# Fitting a Nanobody to a MerR Family Regulator

Target, a MerR family transcriptional regulator from Pseudomonadota (possibly one domain of it): MPRYTLDQLESLTGLPRRTLRYYMQIGLVDRPIGETRAAYYTDRHLEQFLRVRRLSEEGVSLERIRNLMAGGDSPVPLAPARPGAVRVLSHVHVAPGLELQVDPEQARLSPAQLRHFVQEVINLLEKNLEHH

Starting binder, a nanobody: QVQLVESGGGLVQAGGSLRLSCAASESFRNILAFGWFRQAPGPEREFVATINLERNTTYYRNSVKGRFTISRDNAKNTVYLQMNNMKPEDTAVYYCAAVGLDLSGGGLYYLYWGQGTQVTVSS

Co-folded model of the target and the binder:
């Protein structure tokens, strides 16, 4: 995976260097990896900058963006919450960054019903994107 | 889905020139930036060049400055990498990257990669 410099992030995100540093200073984006001269950024940093940029463009206040970024904003499903619990979950891919978790032991839907539900979720997402 | 398709790779003699192209699919609106990266045999994909479409600014890896030029065609959603005075150390798989708004991805900005195109510089 690439290692980015701040200049490369400025180019890829379209955010001025001052803005990139400000977002890191106030904790919206993680600090770089490594020492000052060896410091570098990853795809995770790039994703964080781009997410903050998009939320800001949509008119979300920085205070609310901070809460959203701090809320465990991970695209990867979290481990089960209870200590010692073992669960087997299905992950249904809807779109990049969007997955449905289905508990097969708790699901009351047939496979056909689940596929239909997933398709309706996909259609709803596409409809919302077309109106942006 | 967003797709990036590279073309223009191939074999070239040292000192020669090659032009890479990368076409982004029509679903990829509001592209902020394109980039070119490369991977020789080894673990890491290294930065080559970027162009930011909002500011019309470019950045280059030092070892390619003055030899490589990144440019774009606004009408075609396409970015180019003109590679002149090529050297054996430029041999790599070249990857296009783009950042932009992906409507199928929840209306968010994403970084996407092409599949790569081989560039080989013979001595």
């Amino acid at each position: 995976m690439p290692r980015y410099t701040l200049d490369q992030l400025e180019s890829l995100t379209g955010l001025p260097r001052r803005t990139l540093r400000y977002y890191m200073q106030i904790g919206l984006v993680d600090r770089p990896i490594g020492e000052t001269r060896a410091a570098y950024y990853t795809d995770r940093h790039l994703e964080q900058f781009l997410r903050v940029r998009r939320l800001s463009e949509e008119g979300v206040s920085l205070e609310r963006i901070r809460n959203l970024m701090a809320g465990g904003d991970s695209p990867v499903p979290l481990a089960p919450a209870r200590p010692g619990a073992v669960r087997v979950l299905s992950h249904v891919h809807v779109a990049p960054g969007l997955e449905l978790q289905v508990d097969p032991e708790q699901a009351r839907l047939s496979p056909a019903q689940l596929r239909h539900f997933v398709q309706e979720v996909i259609n709803l997402l596409e409809k919302n994107l077309e109106h942006h | 889905q967003v797709q990036l398709v590279e073309s223009g790779g191939g074999l070239v003699q040292a000192g020669g020139s090659l032009r890479l192209s990368c076409a982004a699919s029509e679903s990829f609106r509001n592209i902020l930036a394109f980039g070119w990266f490369r991977q020789a045999p080894g673990p890491e994909r290294e930065f080559v060049a970027t162009i930011n479409l909002e500011r019309n600014t470019t950045y280059y890896r030092n070892s390619v400055k003055g030899r490589f030029t990144i440019s774009r065609d606004n009408a075609k959603n396409t970015v180019y990498l003109q590679m002149n005075n090529m050297k054996p150390e430029d041999t790599a798989v070249y990857y296009c990257a783009a950042v932009g708004l992906d409507l199928s991805g929840g209306g968010l900005y994403y970084l996407y990669w092409g599949q790569g195109t081989q560039v080989t510089v013979s001595s």

## The site

MerR family proteins are transcription factors that bind DNA through a helix-turn-helix domain. The nanobody was modelled against the target's N-terminal region. The site combined greasy patches (Leu12, Leu46, Leu50), positive charge (Arg51, Arg53, Arg54) and the acidic Glu57 on helices, with loop residues such as Pro2, Arg3, Tyr4 and Gly14 around them.

Three binder loops did most of the work. In CDR2, Thr50 and Asn52 hydrogen-bonded at the target's Ser11, while Glu54 formed a salt bridge with Arg53. In CDR3, Val99 packed against Leu12 and Leu50, and Tyr109 lay against Leu50, Arg53, Arg54 and Glu57. CDR1 added Leu32 and Ala33, and the framework residue Glu44 paired with the target's Arg3.

Every structure and every binding verdict here was computed, not measured in a laboratory. Each step tested one or more swaps in the binder against the parent sequence, meaning the best design so far.

## Step 1: Thr50Tyr

The Thr50Tyr change seemed to hurt, with a large predicted loss, so the parent sequence stayed. Thr50, in CDR2, had hydrogen-bonded to the target's Ser11 and packed on Leu12. With tyrosine, the model found no dependable placement for the binder. The much larger side chain probably did not suit the space that threonine filled.

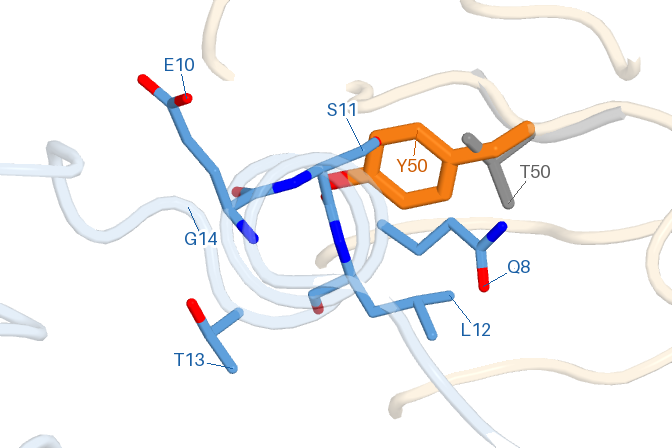
Close-up of Thr50Tyr near target residues Gln8, Ser11, Leu12 and Gly14, with the old side chain in gray, the new one in orange and the target's residues in blue. Only one of the repeated predictions is pictured each time, with dashes for its possible hydrogen bonds; only those that persist from model to model count as bonds in the text.

## Step 2: Leu32Phe + Leu108Trp + Tyr109Leu

Variant Leu32Phe + Leu108Trp + Tyr109Leu was predicted to be strongly affinity-lowering, and was dropped. In the parent sequence, CDR1 Leu32 packed on the target's Arg53, and CDR3 Leu108 lightly touched Arg54. Tyr109 made broad contacts plus a hydrogen bond to Glu57. The triple variant gave no trustworthy pose, and the blame cannot be divided among its swaps.

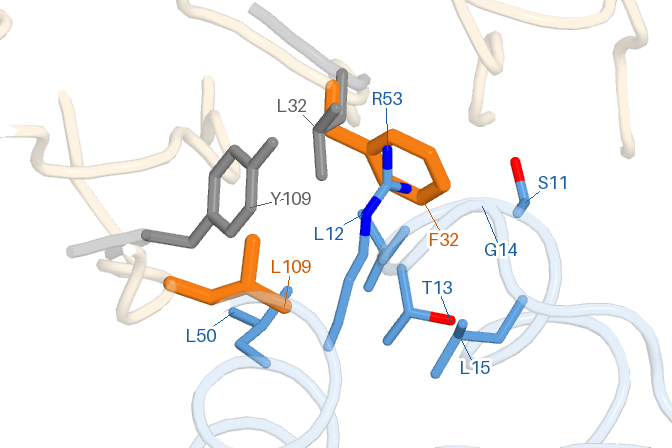
Close-up of Tyr109Leu and Leu32Phe, with target residues including Leu12, Thr13, Leu50 and Arg53.

## Step 3: Leu103Tyr

The effect of Leu103Tyr on target engagement was predicted to be comparable to the parent sequence, which was kept. Neither leucine nor tyrosine at this CDR3 position held a steady target contact. The modelled pose shifted: Tyr109 gained a hydrogen bond to the target's Arg53, while Val99 lost its packing on Leu12. That gain and loss may have offset each other.

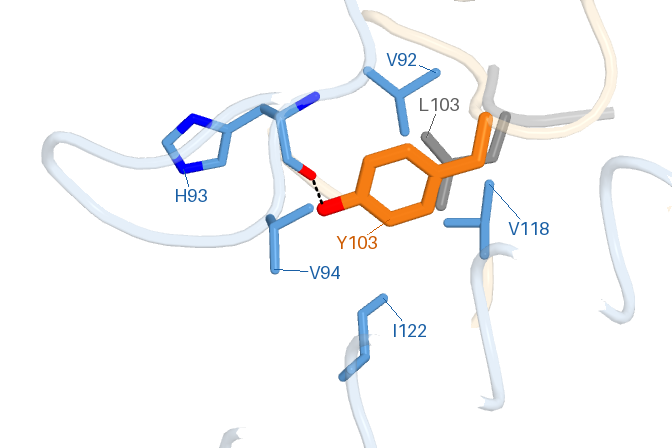
Close-up of Leu103Tyr, with target residues Val92, His93, Val94, Val118 and Ile122.

## Step 4: Tyr109Pro

The Tyr109Pro change seemed to hurt, again by a large predicted margin, and was not carried forward. The parent's Tyr109 packed on the target's Leu50, Arg53, Arg54 and Glu57 and hydrogen-bonded to Glu57. Proline left no reliable pose. It has neither an aromatic ring nor a hydroxyl, which probably explains much of the loss.

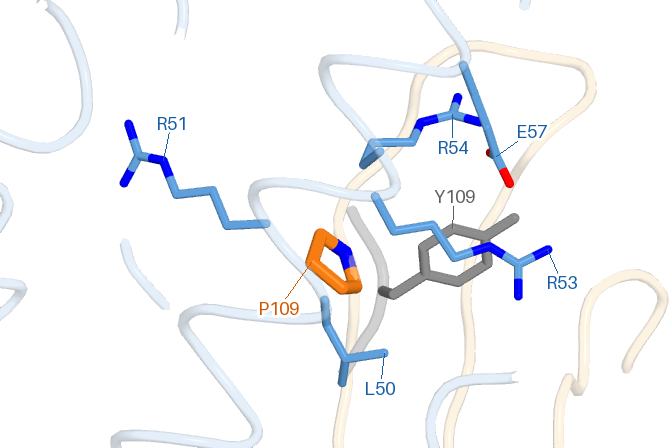
Close-up of Tyr109Pro, with target residues Leu50, Arg51, Arg53, Arg54 and Glu57.

## Step 5: Ser104Val

Variant Ser104Val was predicted to be affinity-preserving, and the parent sequence stayed. This CDR3 residue had no lasting contact with the target as serine, and gained none as valine. The pose moved somewhat, but trading a polar side chain for a greasy one probably mattered little away from the target surface.

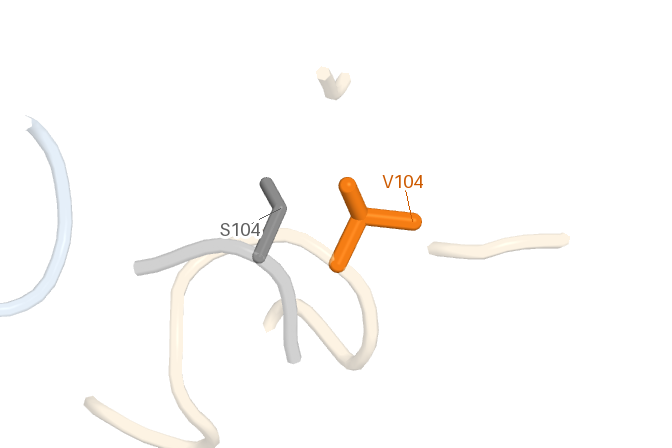
Close-up of Ser104Val, where no target residue is close enough to be drawn.

## Step 6: Ala33Leu + Val99Tyr + Gly106Leu

The effect of Ala33Leu + Val99Tyr + Gly106Leu on target engagement was predicted to be greatly reduced, so the parent sequence remained. CDR1 Ala33 had packed on the target's Leu12, and CDR3 Val99 on Leu12 and Leu50, while Gly106 had no steady contact. All three replacements were bulkier, and the model could not settle on a pose. Which swap did the damage is unknown.

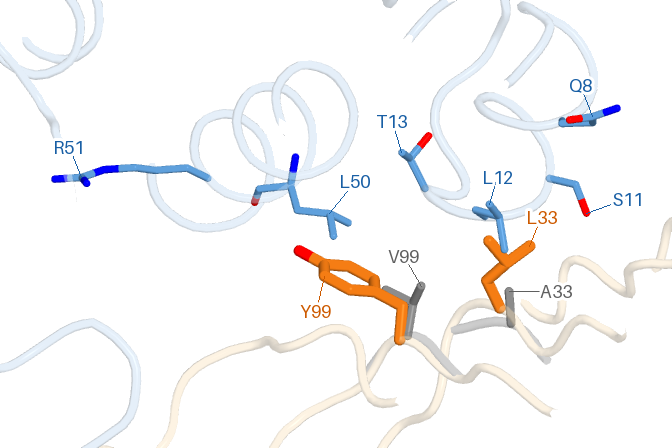
Close-up of Val99Tyr and Ala33Leu, with target residues including Ser11, Leu12, Leu50 and Arg51.

## Step 7: Tyr109Phe

The Tyr109Phe change seemed to hurt, a clear predicted loss though not among the largest, and it was set aside. Phenylalanine kept the packing on the target's Leu50 and Arg54 but lost the contacts with Arg53 and Glu57, including the hydrogen bond. The pose also shifted. Phenylalanine keeps the ring but lacks the hydroxyl, so the hydroxyl probably contributed.

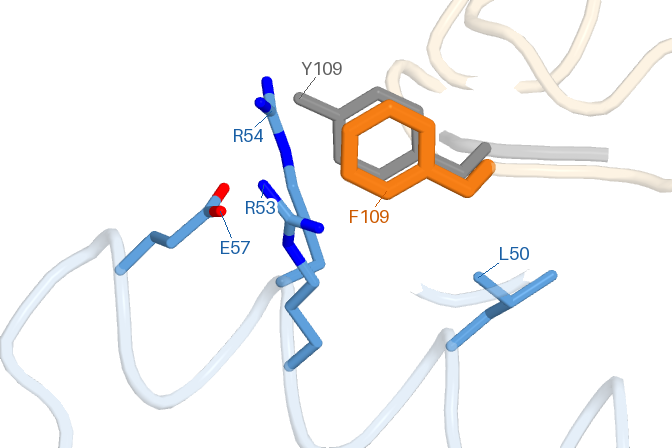
Close-up of Tyr109Phe, with target residues Leu50, Arg53, Arg54 and Glu57.

## Step 8: Leu111Asn

Variant Leu111Asn was predicted to be strongly affinity-lowering, and the parent sequence stayed. Leu111, near the end of CDR3, had packed on the target's Leu46. Asparagine gave no convincing pose. A polar side chain was probably a poor match for that greasy neighbour.

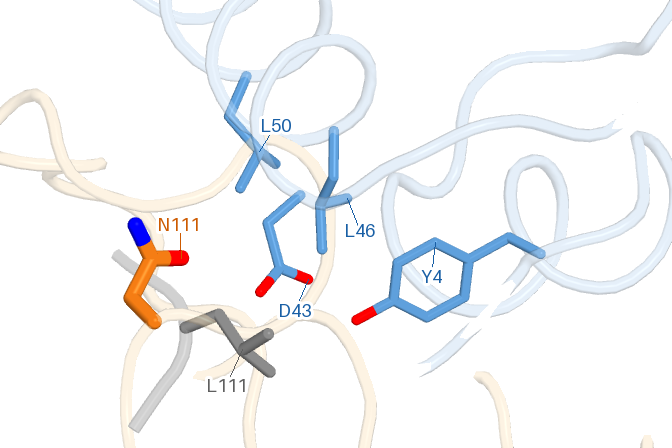
Close-up of Leu111Asn, with target residues Tyr4, Asp43, Leu46 and Leu50.

## Step 9: Tyr109Val

The effect of Tyr109Val on target engagement was predicted to be greatly reduced, and the swap was rejected. Valine replaced the tyrosine that spanned the target's Leu50, Arg53, Arg54 and Glu57, and no firm pose resulted. Valine is greasy, but it is smaller and has no ring or hydroxyl, so greasiness alone was probably not enough here.

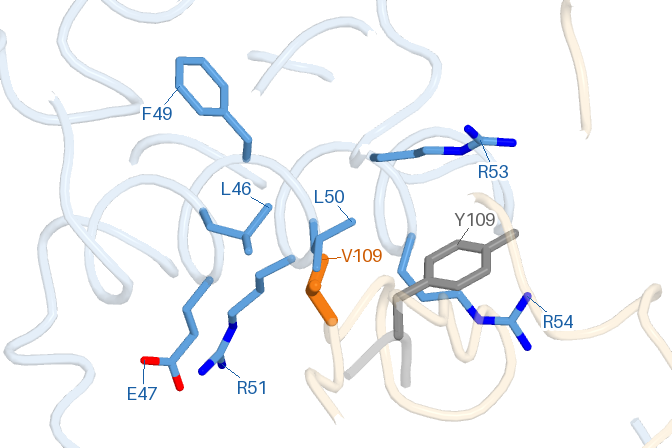
Close-up of Tyr109Val, with target residues including Leu46, Leu50, Arg53 and Arg54.

## Step 10: Val99Ile

The Val99Ile change seemed to help, a plain predicted gain, and it entered the parent sequence. Valine had packed on the target's Leu12 and Leu50. Isoleucine kept both and added Leu46, with a shift in pose. The slightly larger greasy side chain probably covered more of this greasy patch.

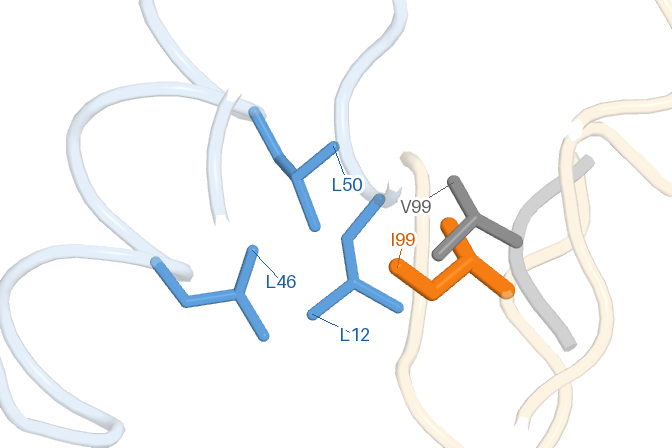
Close-up of Val99Ile, with target residues Leu12, Leu46 and Leu50.

## Step 11: Arg55Lys

Variant Arg55Lys was predicted to be affinity-preserving, so arginine stayed. In the updated parent model, this CDR2 side chain only grazed the target's Gly14, Leu15 and Pro16, whereas lysine packed on Gly14. Elsewhere, Tyr109 lost its packing on Arg53 and Glu57. These mixed changes do not fully explain the even result.

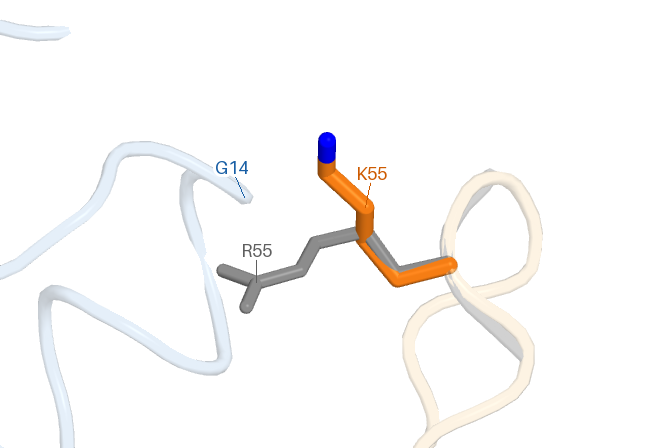
Close-up of Arg55Lys beside the target's Gly14.

## Step 12: Leu108Met

The effect of Leu108Met on target engagement was predicted to be improved relative to the parent sequence, and methionine was carried forward. The CDR3 leucine had made only glancing contact with the target's Arg51 and Arg54. Methionine packed on Arg54 and Leu55. Its longer, flexible, nonpolar side chain probably allowed the fuller contact.

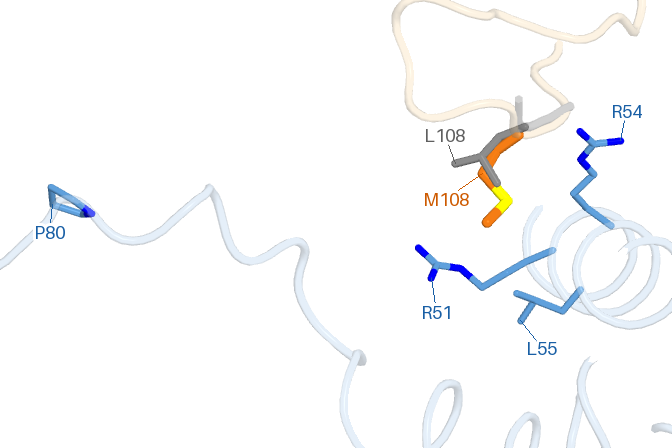
Close-up of Leu108Met, with target residues Arg51, Arg54, Leu55 and Pro80.

## Step 13: Ala33Ser

The Ala33Ser change seemed to do nothing to predicted binding, and alanine stayed. Serine did pack on the target's Leu12 and hydrogen-bond to its backbone, where alanine had only brushed it. Met108 also gained packing on Arg51. However, Leu32 lost Thr13, Arg55 lost Gly14 and Tyr59 lost Ser11, which may have cancelled the gains.

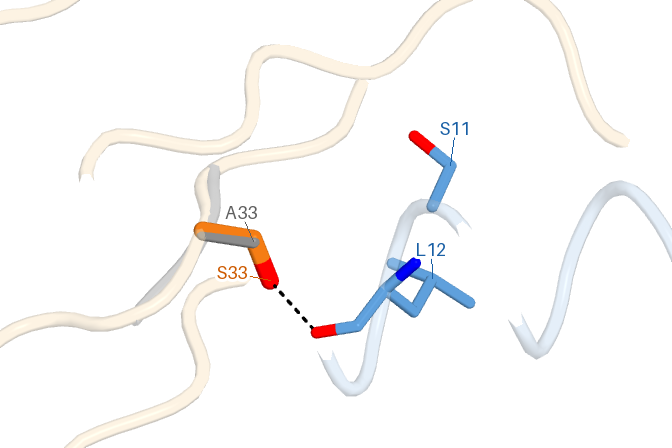
Close-up of Ala33Ser, with target residues Ser11 and Leu12.

## Step 14: Arg55Lys

Variant Arg55Lys, retried on the newer parent sequence, was again predicted to be affinity-preserving and was not kept. Arginine and lysine made the same modelled contacts: packing on the target's Gly14 and a hydrogen bond to its backbone. Both side chains are long and positively charged, which probably made them interchangeable.

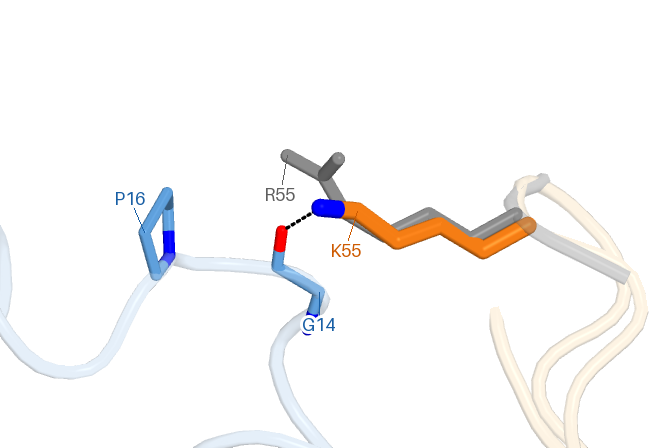
Close-up of Arg55Lys, with target residues Gly14 and Pro16.

## Step 15: Ala33Ser + Arg55Lys + Gly105Arg

The effect of Ala33Ser + Arg55Lys + Gly105Arg on target engagement was predicted to be improved, and all three swaps joined the parent sequence. Ser33 hydrogen-bonded to the backbone of the target's Leu12, Lys55 kept its Gly14 contacts, and Met108 gained packing on Arg51. Arg105, in CDR3, had no steady contact. The first two swaps had each looked neutral alone and Gly105Arg was never isolated, so the source of the gain remains open.

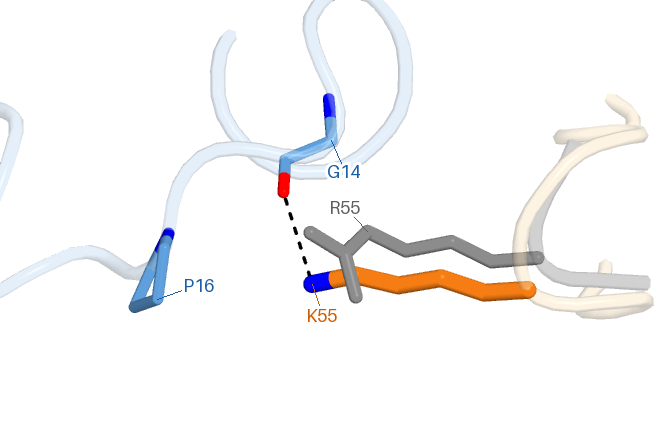
Close-up of Arg55Lys within the triple variant, with target residues Gly14 and Pro16.

## Step 16: Asn56Asp

The Asn56Asp change seemed to do nothing to predicted binding, so asparagine stayed. Neither side chain at this CDR2 position held a steady contact with the target. The added negative charge probably had no close partner to act on.

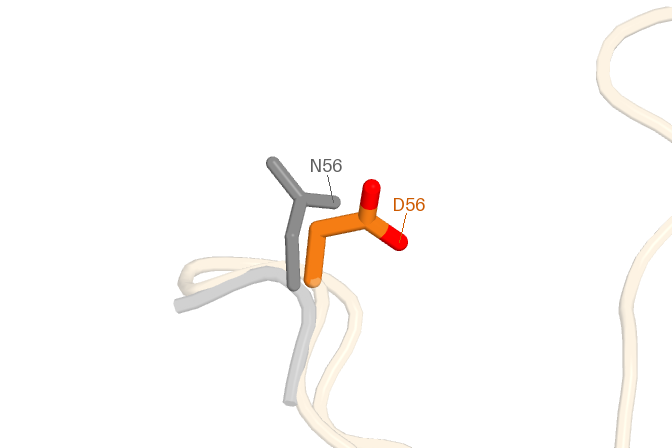
Close-up of Asn56Asp, where no target residue is close enough to be drawn.

## Step 17: Ser33Asp + Gly106Glu + Leu111His

Variant Ser33Asp + Gly106Glu + Leu111His was predicted to be strongly affinity-lowering, and was discarded. Ser33 had bonded to the backbone of the target's Leu12, Gly106 had lightly touched Arg87, and Leu111 had skimmed Tyr4, Asp43 and Leu46. The variant yielded no credible pose. The swaps brought in charge and polarity together, so their separate costs are unknown.

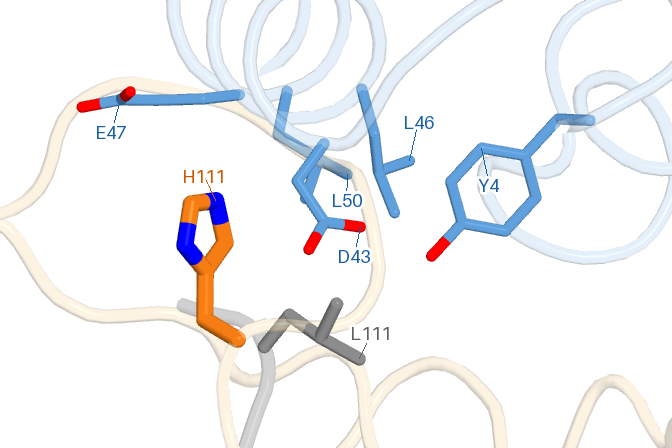
Close-up of Leu111His, with target residues including Tyr4, Asp43, Leu46 and Leu50.

## Step 18: Phe34Ile

The effect of Phe34Ile on target engagement was predicted to be comparable to the parent sequence, which was left unchanged. Phe34 lies in CDR1 but had no steady target contact, and neither did isoleucine. Losing the aromatic ring probably cost nothing at the interface itself.

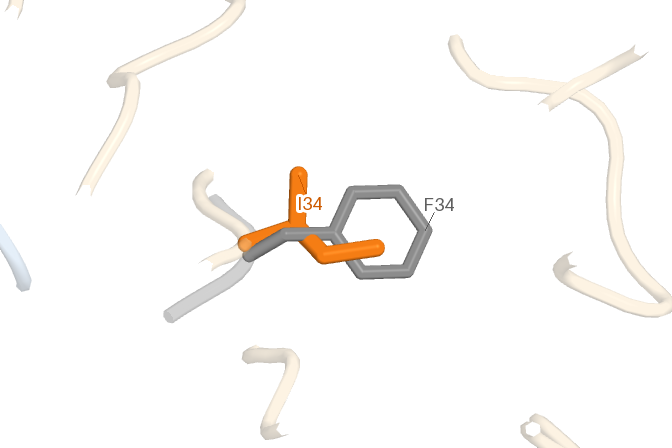
Close-up of Phe34Ile, where no target residue is close enough to be drawn.

## The final design

The best design was the one reached with Ala33Ser + Arg55Lys + Gly105Arg, which also carried Val99Ile and Leu108Met. It was predicted to bind far better than the starting nanobody.

Final binder: QVQLVESGGGLVQAGGSLRLSCAASESFRNILSFGWFRQAPGPEREFVATINLEKNTTYYRNSVKGRFTISRDNAKNTVYLQMNNMKPEDTAVYYCAAIGLDLSRGGMYYLYWGQGTQVTVSS

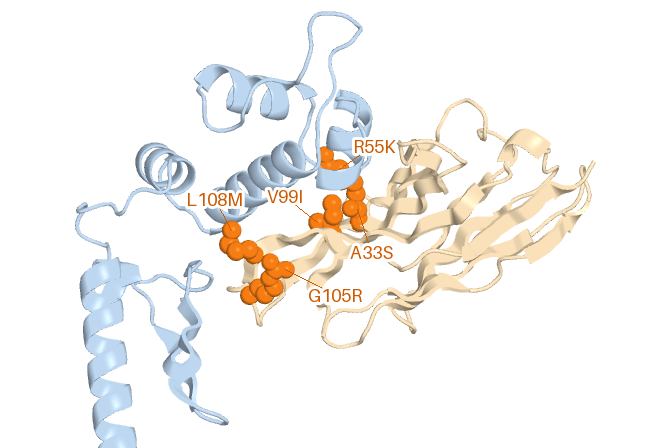
The whole final complex, with the target in pale blue, the binder in pale orange and the side chains that differ from the start as orange spheres.

## What this target wants from a binder

The predictions favor a greasy CDR3 core facing the target's Leu12, Leu46 and Leu50. Isoleucine at binder position 99 looked better than valine. Position 111 seems to need a nonpolar side chain: asparagine alone was costly, and histidine failed in a combination. Methionine at 108 suited the neighbouring Arg51 and Arg54 better than leucine did.

Position 109 favors tyrosine. Phenylalanine was predicted to be worse, and proline and valine much worse, which points to a need for both ring and hydroxyl near Leu50, the arginines and Glu57.

In CDR2, threonine at 50 should stay, since tyrosine was predicted to cost a great deal. Position 55 accepts either arginine or lysine near Gly14. At 33, in CDR1, serine can bond to the backbone of Leu12 but was neutral alone. Leucine and aspartate appeared there only in failed combinations, so they are doubtful rather than excluded. Glu44 and Glu54 were never varied, but their modelled salt bridges with the target's Arg3 and Arg53 argue for keeping them.

Swaps at 34, 56, 103 and 104, away from steady contact, changed little. Arginine at 105 came with a gain, but its own role is unproven. What to avoid, on these predictions, is oversized side chains at position 50, polar ones at 111, and anything that strips tyrosine from 109.